# A nanobody on the helical face of a Plantibacter protein

The nanobody in this series covers a helical surface of the Plantibacter protein annotated as Bacteriocin-protection, YdeI or OmpD-Associated. That surface mixes a tryptophan, leucines and alanines with charged and polar side chains.

Target sequence, possibly one domain of the protein: MGRHADVGAAPLSATGTVVRLRPDLEEAIDDAGRLSFFRGLPNSAQRELAMWVERSDDAHRDARIEAVIELLAQRAVELRTAAPARTAGGQRR

Starting nanobody: QLQLVESGGGLVQAGGSMRLSCAASRNIDLPTWGWHRQAPGKQRELVAKILLSFPSYADSVKGRFTISRDNTKNTVYLQMNSLKVEDTAVYYCAAYDQDLNESYWGQGTQVTVSS

Here is the predicted structure of the unmutated complex.
Amino acid sequence: MGRHADVGAAPLSATGTVVRLRPDLEEAIDDAGRLSFFRGLPNSAQRELAMWVERSDDAHRDARIEAVIELLAQRAVELRTAAPARTAGGQRR
Amino acid sequence: QLQLVESGGGLVQAGGSMRLSCAASRNIDLPTWGWHRQAPGKQRELVAKILLSFPSYADSVKGRFTISRDNTKNTVYLQMNSLKVEDTAVYYCAAYDQDLNESYWGQGTQVTVSS
């Protein structure tokens, strides 16, 4: 009956690195079908995109959200069609 | 006003490489930069774009062209490898401000790929 995972409590600091998104940005990414792709980016990339959106005023926020979604869509297509990126030095972004 | 100056174009043989540069006249940190090209008799087309640190490419140049930016120099580059005759065009640097929905363009640099 050992469903309680005493051993599995260790990743507390790792969970503290999750990039927080305000609901409108997160929902827009998810509605575009890109949330899993976004969360697969390095945390620094997630943070750079999120912070760029958050630095806009309300009047310009939607334009920045749309630019992020367009970027995510293009990069997802590129990764599906760009085999060389997988072998170019073994780096992850 | 912001001015963009392209350099690095010229004549190159097919299969060769060439690097274009685009320097901004002011130290202005716009988020989006791109390279477009216009071949004779054709419409101008987007070749590569970089938003912050994130590039994207037209299908026709993927794997051959690389856009990059040097934030310390307000300069954007286009590295073109494995050049083909159909890459012959005037190449234009552009910067884009999403907030204002404004674009800024250079005067272009000719790239000619000979067979």
């Amino acid at each position: 009956m050992g469903r309680h995972a005493d051993v599995g409590a260790a990743p507390l600091s790792a969970t503290g690195t999750v990039v927080r998104l305000r609901p409108d940005l997160e929902e827009a990414i998810d509605d575009a079908g890109r949330l899993s792709f976004f969360r697969g980016l390095p945390n620094s990339a997630q943070r750079e995109l999120a912070m760029w959106v958050e630095r806009s005023d309300d009047a310009h926020r939607d334009a920045r959200i749309e630019a992020v979604i367009e970027l995510l869509a293009q990069r997802a297509v590129e990764l599906r069609t760009a085999a060389p990126a997988r072998t170019a030095g073994g780096q992850r972004r | 006003q912001l001015q963009l100056v392209e350099s690095g174009g010229g004549l190159v043989q097919a299969g060769g490489s060439m690097r274009l540069s685009c320097a901004a006249s002011r130290n202005i940190d716009l988020p989006t930069w791109g390279w477009h090209r216009q071949a004779p008799g054709k419409q101008r087309e987007l070749v590569a774009k970089i938003l912050l640190s994130f590039p994207s490419y037209a299908d026709s140049v993927k794997g051959r062209f690389t856009i990059s930016r040097d934030n310390t120099k307000n300069t954007v580059y286009l590295q073109m490898n494995s050049l083909k005759v159909e890459d012959t065009a005037v190449y234009y640097c552009a910067a884009y401000d999403q907030d204002l929905n404004e674009s800024y363009w250079g005067q272009g640099t000719q790239v000619t790929v000979s067979s």

Numbering runs sequentially along each chain and follows no antibody scheme. At the start, the binder's CDR1 loop touches target W52, CDR2 spreads across target residues from A45 to E78, and CDR3 reaches target W52, H60, R64 and A67.

All structures and binding outcomes here come from a model's predictions, not from experiments. Each step alters the current lead, the best design up to that point.

## S56R and D99E

Binder S56 in CDR2 rests against target Q74, while D99 in CDR3 touches target H60 and forms a salt bridge with R64. What happens with arginine at 56 and glutamate at 99?

The pair is predicted to diminish binding, so the starting design stays. The model cannot place this variant reliably, leaving no contacts to show which change is responsible.

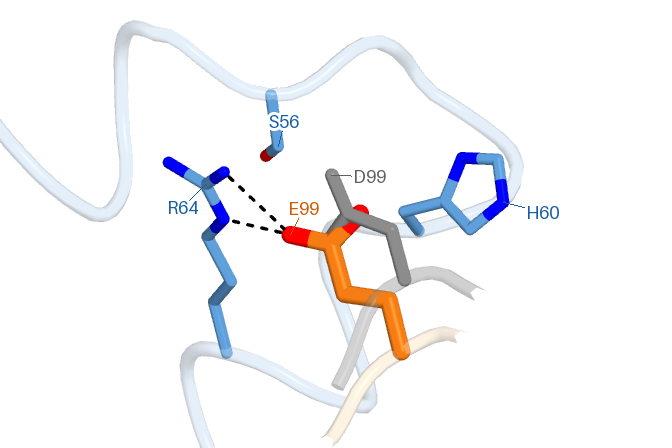
Binder D99E is shown with the old side chain in gray, the new one in orange, and target S56, H60 and R64 in blue. In every panel, a dashed line is a polar contact in that particular model; the text goes by what most predictions agree on, which may be fewer bonds.

## L51F

Binder L51 in CDR2 lies against target W52, A67 and L71. How does phenylalanine fare in its place?

It comes out far ahead in the prediction, and L51F is carried forward. F51 touches target W52 and L71, and its broad ring probably fills this nonpolar patch better than leucine. Elsewhere, binder D29 gains a salt bridge with target R55, while binder F54 leaves target E48 and binder Y57 and K62 leave target E78.

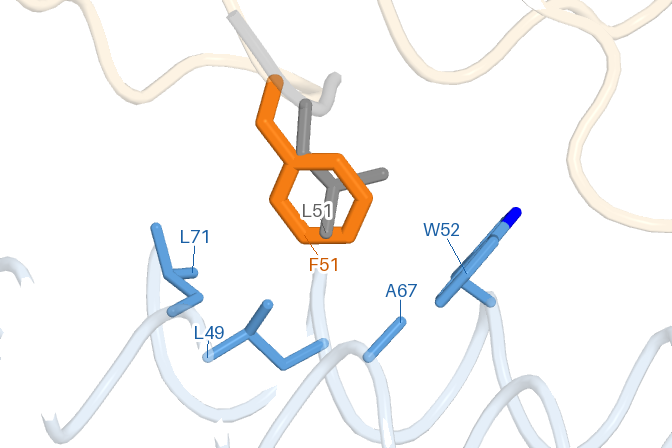
Binder L51F appears with target L49, W52, A67 and L71.

## W33R

Binder W33 in CDR1 has no consistent contact with the target. What does exchanging it for a positively charged arginine do?

The variant is inferior by the score and is set aside. R33 makes no lasting contact either, although binder D29 gains a salt bridge with target R64. The contacts do not explain the decline.

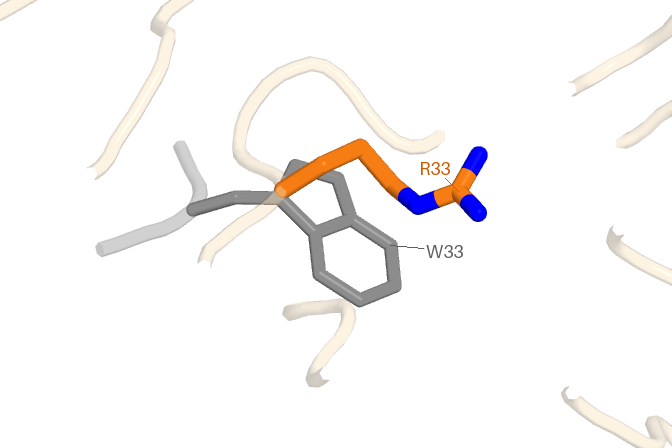
Binder W33R is shown with no target residue near enough to draw.

## W33R and Q98T

Binder Q98 in CDR3 leans on target W52, whereas binder W33 has no regular partner. What if threonine at 98 accompanies arginine at 33?

Together they are predicted to boost binding, and both enter the current lead. T98 touches target A63 as well as W52, and R33 still lacks a partner. Since W33R alone falls behind, the gain points to Q98T, whose short, branched side chain may sit more snugly against the helices.

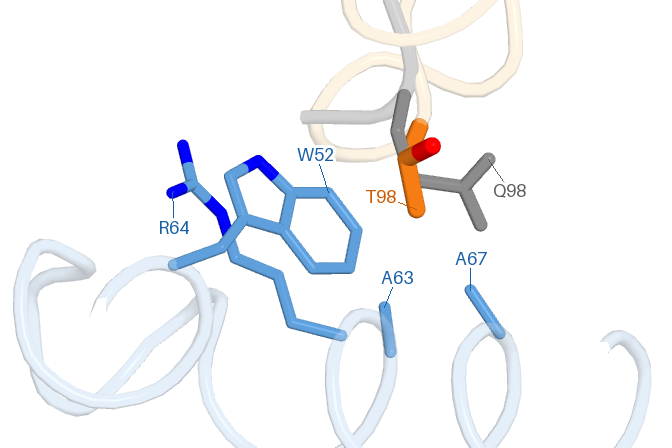
Binder Q98T is drawn beside target W52, A63, R64 and A67.

## D29L and P31M

In CDR1, binder D29 forms a salt bridge with target R55, and binder P31 rests on target W52. How do leucine at 29 and methionine at 31 compare?

They are predicted to destabilize the complex greatly and are dropped. The binder shifts, and neither new residue keeps a steady hold on the target. Losing the charge, the rigid proline ring or both may unseat the loop.

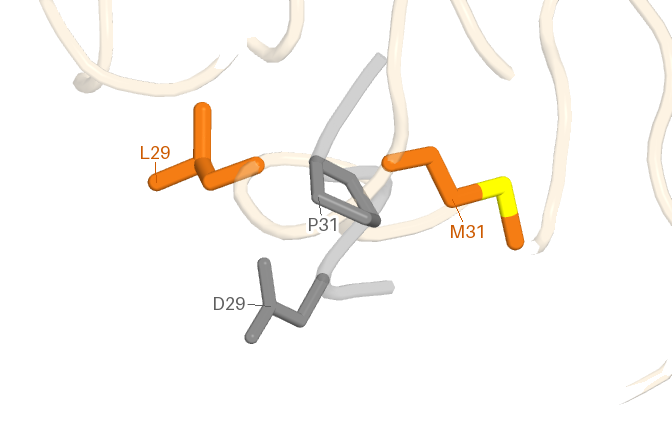
Binder D29L and P31M are shown with the old binder laid onto the new pose and no target residue close enough to draw.

## D99H

Binder D99 touches target H60 and pairs its negative charge with target R64. What follows when it becomes histidine?

This change comes out behind in the prediction. H99 lies against target E66 and A67 and hydrogen-bonds to E70. Binder L100 takes up target H60, but binder T98 loses target W52 and A63. The new contacts apparently fail to repay the lost salt bridge and packing.

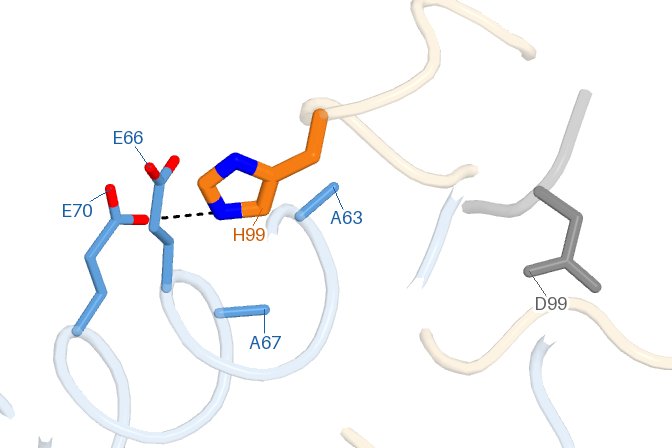
Binder D99H appears with target A63, E66, A67 and E70, with the old binder laid onto the new pose.

## F54E

Binder F54 in CDR2 sits among target A45, L49, L71 and R75. What is the effect of glutamate here?

It is predicted to diminish binding sharply. E54 forms a salt bridge with target R75 but gives up the ring's other contacts, while binder F51 and L52 now touch target L49. One charge pair is probably poor compensation for uncovering a largely hydrophobic patch.

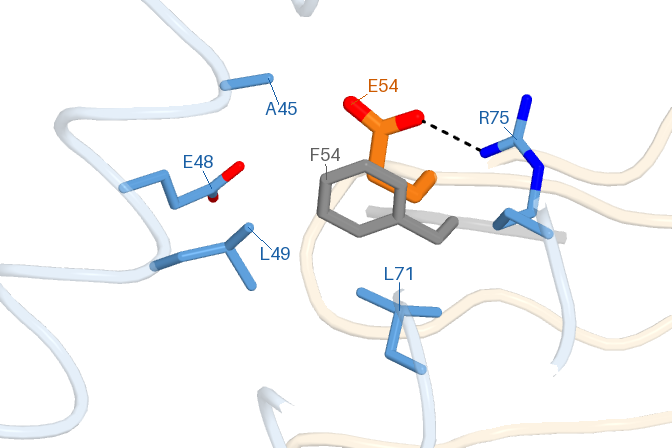
Binder F54E is shown among target A45, E48, L49, L71 and R75.

## T98F and D99E

Binder T98 contacts target W52 and A63, and its neighbour D99 engages target H60 and R64. How does CDR3 fare with phenylalanine at 98 and glutamate at 99?

The result is inferior to the current lead by the score. E99 preserves the H60 contact and the R64 salt bridge, whereas F98 touches only target A67. The ring may be too bulky for threonine's niche, though the longer acid could also contribute.

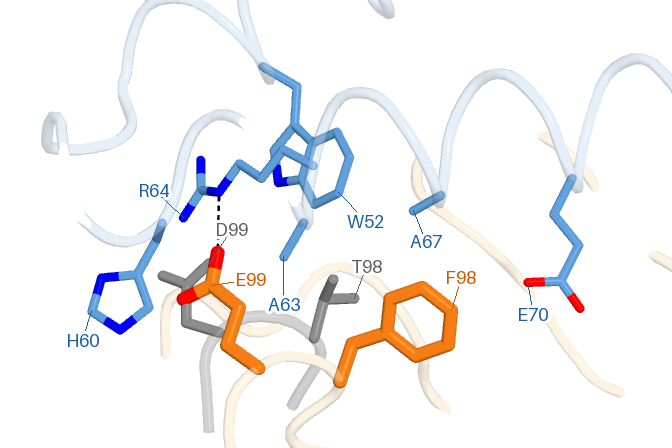
Binder T98F and D99E appear with target W52, H60, A63, R64, A67 and E70.

## F54L and D99S

Binder F54 covers target A45, L49, L71 and R75, while binder D99 meets target H60 and R64. What do leucine at 54 and serine at 99 bring?

The combination is predicted to destabilize the complex. In a shifted pose, L54 touches target P42, and S99 touches target A63 and R64 without a salt bridge. New contacts form, including a salt bridge from binder K49 to target E78, but binder F51 and L52 leave target W52, and binder S53 loses its backbone hydrogen bond to target E48. These losses plausibly outweigh the gains, with neither change singled out.

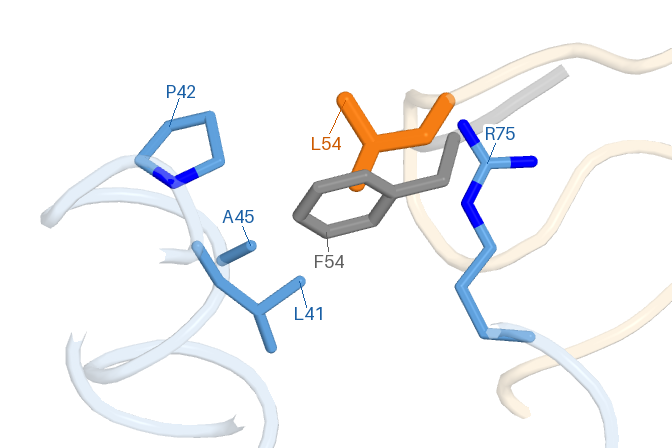
Binder F54L is drawn with target L41, P42, A45 and R75, with the old binder laid onto the new pose.

## D29F and S53W

Binder D29 pairs with target R55, and binder S53 in CDR2 makes hydrogen bonds to target E48, including one through backbone. What if they become phenylalanine and tryptophan, respectively?

The variant comes out far behind in the prediction, with no dependable binding position. Both changes put large rings where small polar residues had partners, so crowding or lost polar bonds could be responsible.

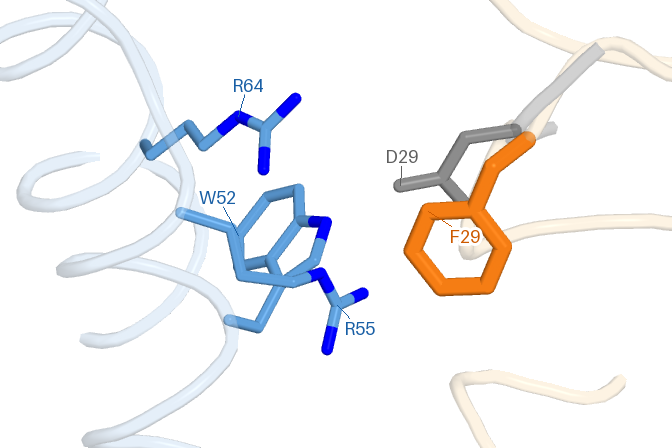
Binder D29F appears with target W52, R55 and R64, with the variant laid onto the earlier design's pose.

## P55W and D99S

Binder P55 in CDR2 only grazes target R75, while binder D99 holds target H60 and R64. Where do tryptophan at 55 and serine at 99 leave the design?

It is far inferior by the score. The pose moves, with W55 merely brushing target R75 and E78, and S99 brushing target A63. Binder F54 gains target L41, but binder T98 loses target W52 and A63. A loosened CDR3 is a likely cause, though either change could drive it.

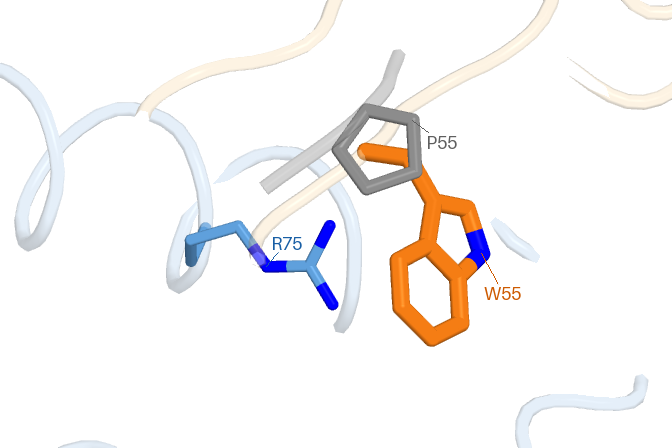
Binder P55W is shown beside target R75.

## F51H

Binder F51 now nestles against target W52, A67 and L71. How does histidine, a smaller and more polar ring, compare?

It is predicted to destabilize the complex severely. H51 keeps target W52 and L71 but not A67, and binder L52 gains target L49. The size of the drop suggests a cost for burying histidine's nitrogens in nonpolar surroundings.

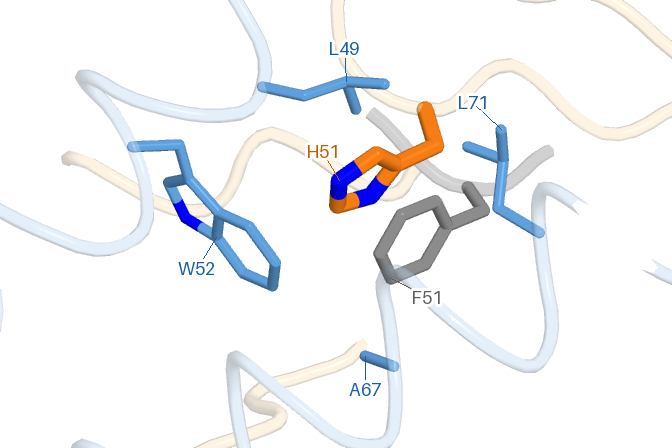
Binder F51H is drawn with target L49, W52, A67 and L71.

## P31L

The ring of binder P31 lies against target W52. What happens when leucine takes its place?

The change is predicted to diminish binding. L31 finds no stable contact, binder L30 moves onto target W52, and binder D29 loses its salt bridge with target R55. Proline restricts the backbone, so it may be holding CDR1 in a shape that suits this surface.

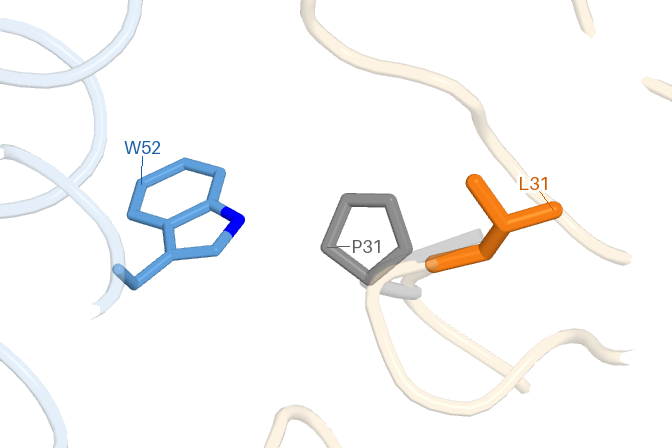
Binder P31L appears next to target W52.

## L52F

Binder L52 in CDR2 touches target E48 and W52. What does the larger phenylalanine do here?

This step comes out behind in the prediction. F52 keeps both partners and, along with binder F51, reaches target L49. However, binder F54 loses target L49, and binder S53 loses its hydrogen bonds to target E48. The added bulk seems to gain contact at its neighbours' expense.

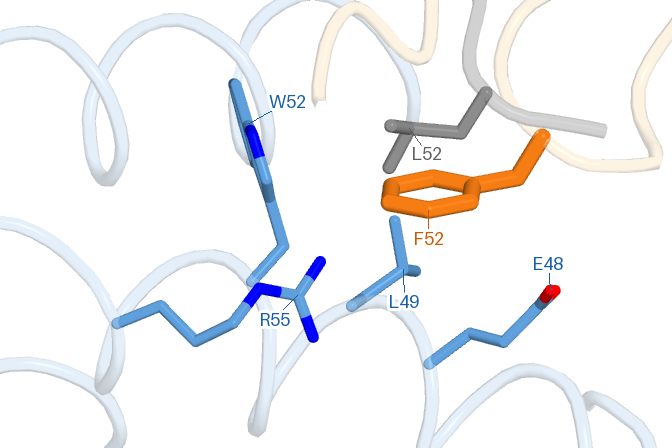
Binder L52F is shown with target E48, L49, W52 and R55.

## D97S and T98V

In CDR3, binder D97 has no persistent target contact, and T98 touches target W52 and A63. How do serine at 97 and valine at 98 fare?

They are predicted to stabilize the complex, and both join the current lead. S97 still has no steady partner, but V98 adds target R64 and A67 to threonine's contacts. Binder S56 gains a hydrogen bond to target E78, while binder D29 loses its salt bridge with target R55. Valine swaps a hydroxyl for a methyl, which probably suits this nonpolar niche, although removing the charge at 97 may also matter.

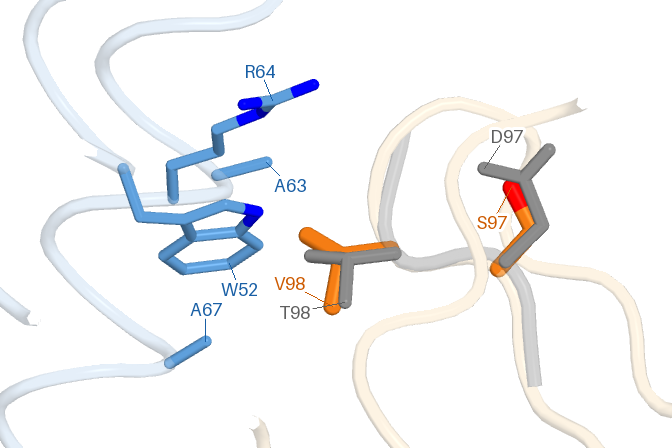
Binder T98V and D97S appear with target W52, A63, R64 and A67.

## S53A and V98Y

Binder S53 hydrogen-bonds to target E48, and binder V98 fits against target W52, A63, R64 and A67. What comes of alanine at 53 and tyrosine at 98?

The pair is predicted to diminish binding greatly. A53 scarcely reaches target E48, and Y98 retains only target W52 and A67. Binder K49 and S56 lose their hydrogen bonds to target Q74 and E78, though binder D99 gains a backbone bond to target H60. The missing serine hydroxyl and the bulky tyrosine are both plausible causes.

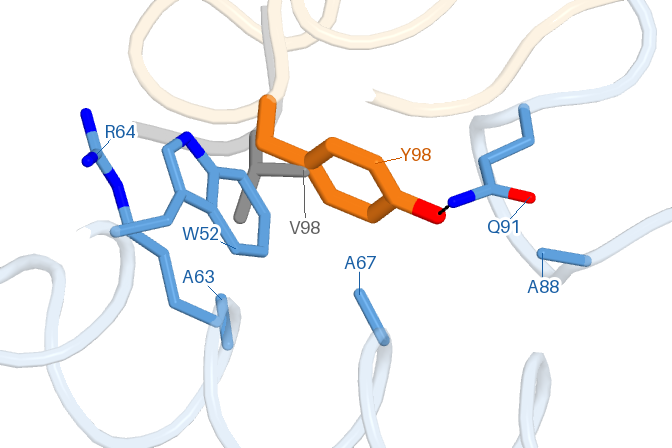
Binder V98Y is drawn with target W52, A63, R64, A67, A88 and Q91.

## D29H and F51W

Binder D29 now hydrogen-bonds to target W52 and forms a salt bridge with R64, while binder F51 contacts target W52, A67 and L71. What if histidine occupies 29 and tryptophan 51?

By the score, this variant is far inferior. H29 bonds to and rests on target W52 but lacks the salt bridge. W51 extends its reach to target L49 and V68, so touching more residues need not mean a better fit. Tryptophan may overfill the site, or the lost charge pair may dominate.

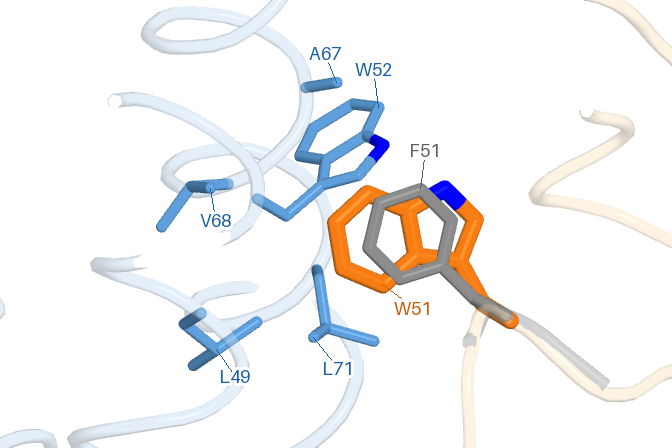
Binder F51W is shown among target L49, W52, A67, V68 and L71.

## S53Y and D99H

Binder S53 bonds to target E48, and binder D99 meets target H60 and R64. How does the complex respond to tyrosine at 53 and histidine at 99?

It comes out far behind in the prediction, and the model settles on no trustworthy pose. Disrupting polar contacts in both loops is a reasonable explanation, but there are no contacts to confirm it.

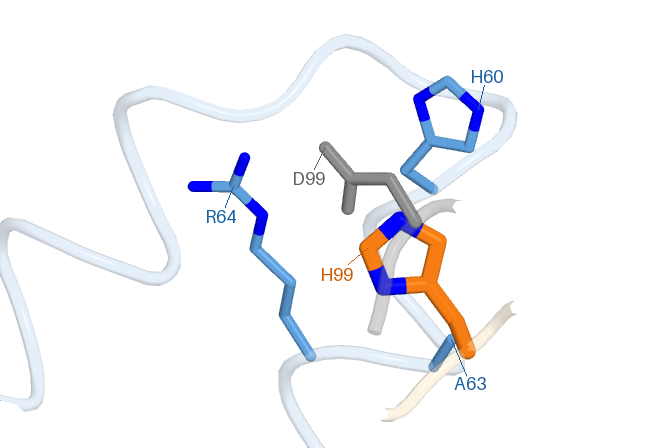
Binder D99H appears with target H60, A63 and R64, with the variant laid onto the earlier design's pose.

## K49Q and F54L

In CDR2, binder K49 hydrogen-bonds to target Q74, and binder F54 lies on target A45, L49, L71 and R75. What results from glutamine at 49 and leucine at 54?

The variant is about level by the score, and the current lead stays. The pose shifts, with Q49 hydrogen-bonding to target T87. L54 keeps target A45 and L49 and makes a backbone hydrogen bond to R75. Binder F51 and L52 gain target L49, while F51 loses target A67. Leucine seems able to fill much of the ring's hydrophobic role in this setting, though the changes could be offsetting each other.

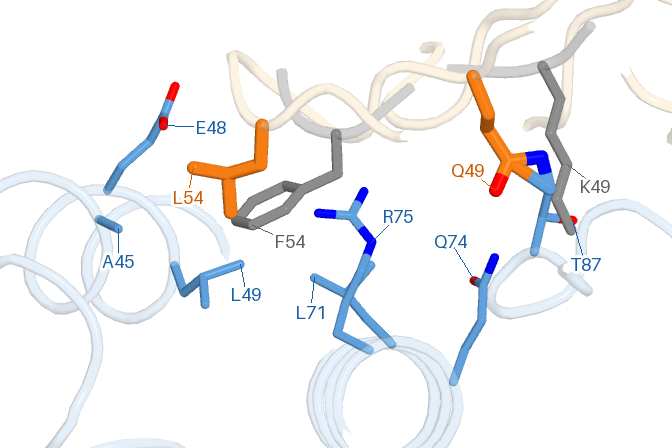
Binder F54L and K49Q are drawn with target A45, E48, L49, L71, Q74, R75 and T87.

## What this target wants from a binder

The best design overall carries W33R, L51F, D97S and Q98V relative to the start. It is far superior to the start by the score, and its interface is predicted with confidence.

Final nanobody: QLQLVESGGGLVQAGGSMRLSCAASRNIDLPTRGWHRQAPGKQRELVAKIFLSFPSYADSVKGRFTISRDNTKNTVYLQMNSLKVEDTAVYYCAAYSVDLNESYWGQGTQVTVSS

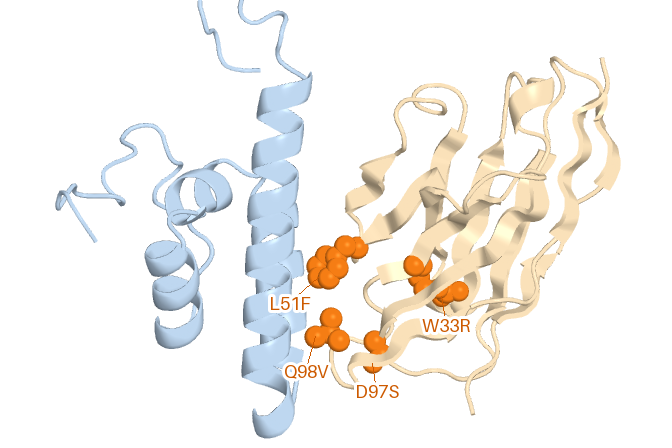
The whole final complex is shown with the target in pale blue, the binder in pale orange, and the side chains that differ from the start as orange spheres.

The predictions favor well-sized hydrophobic side chains at the centre of the interface. The clearest case is phenylalanine at binder 51, against target W52, A67 and L71. Binder P31 and L52 also flank target W52, and binder 54 needs a nonpolar group over target A45 and L49, with phenylalanine retained and leucine tolerated alongside K49Q. At binder 98, a compact, branched residue such as valine appears to suit the space by target W52 and A63. Binder R33 and S97 come along without any separately shown benefit.

Around that centre, the predictions favor small polar residues: binder S53 bonding to target E48, and binder D29 and D99 pairing with target R64. Most of this evidence comes from paired changes, so the individual contributions are less certain.

The predictions argue against histidine at binder 51 or 99, glutamate at 54, leucine at 31 and phenylalanine at 52. More tentatively, they disfavor large rings at binder 53 and 98, and tryptophan at 51. On this surface, they favor added bulk only where it fits the hydrophobic patch and preserves the polar contacts with target E48 and R64.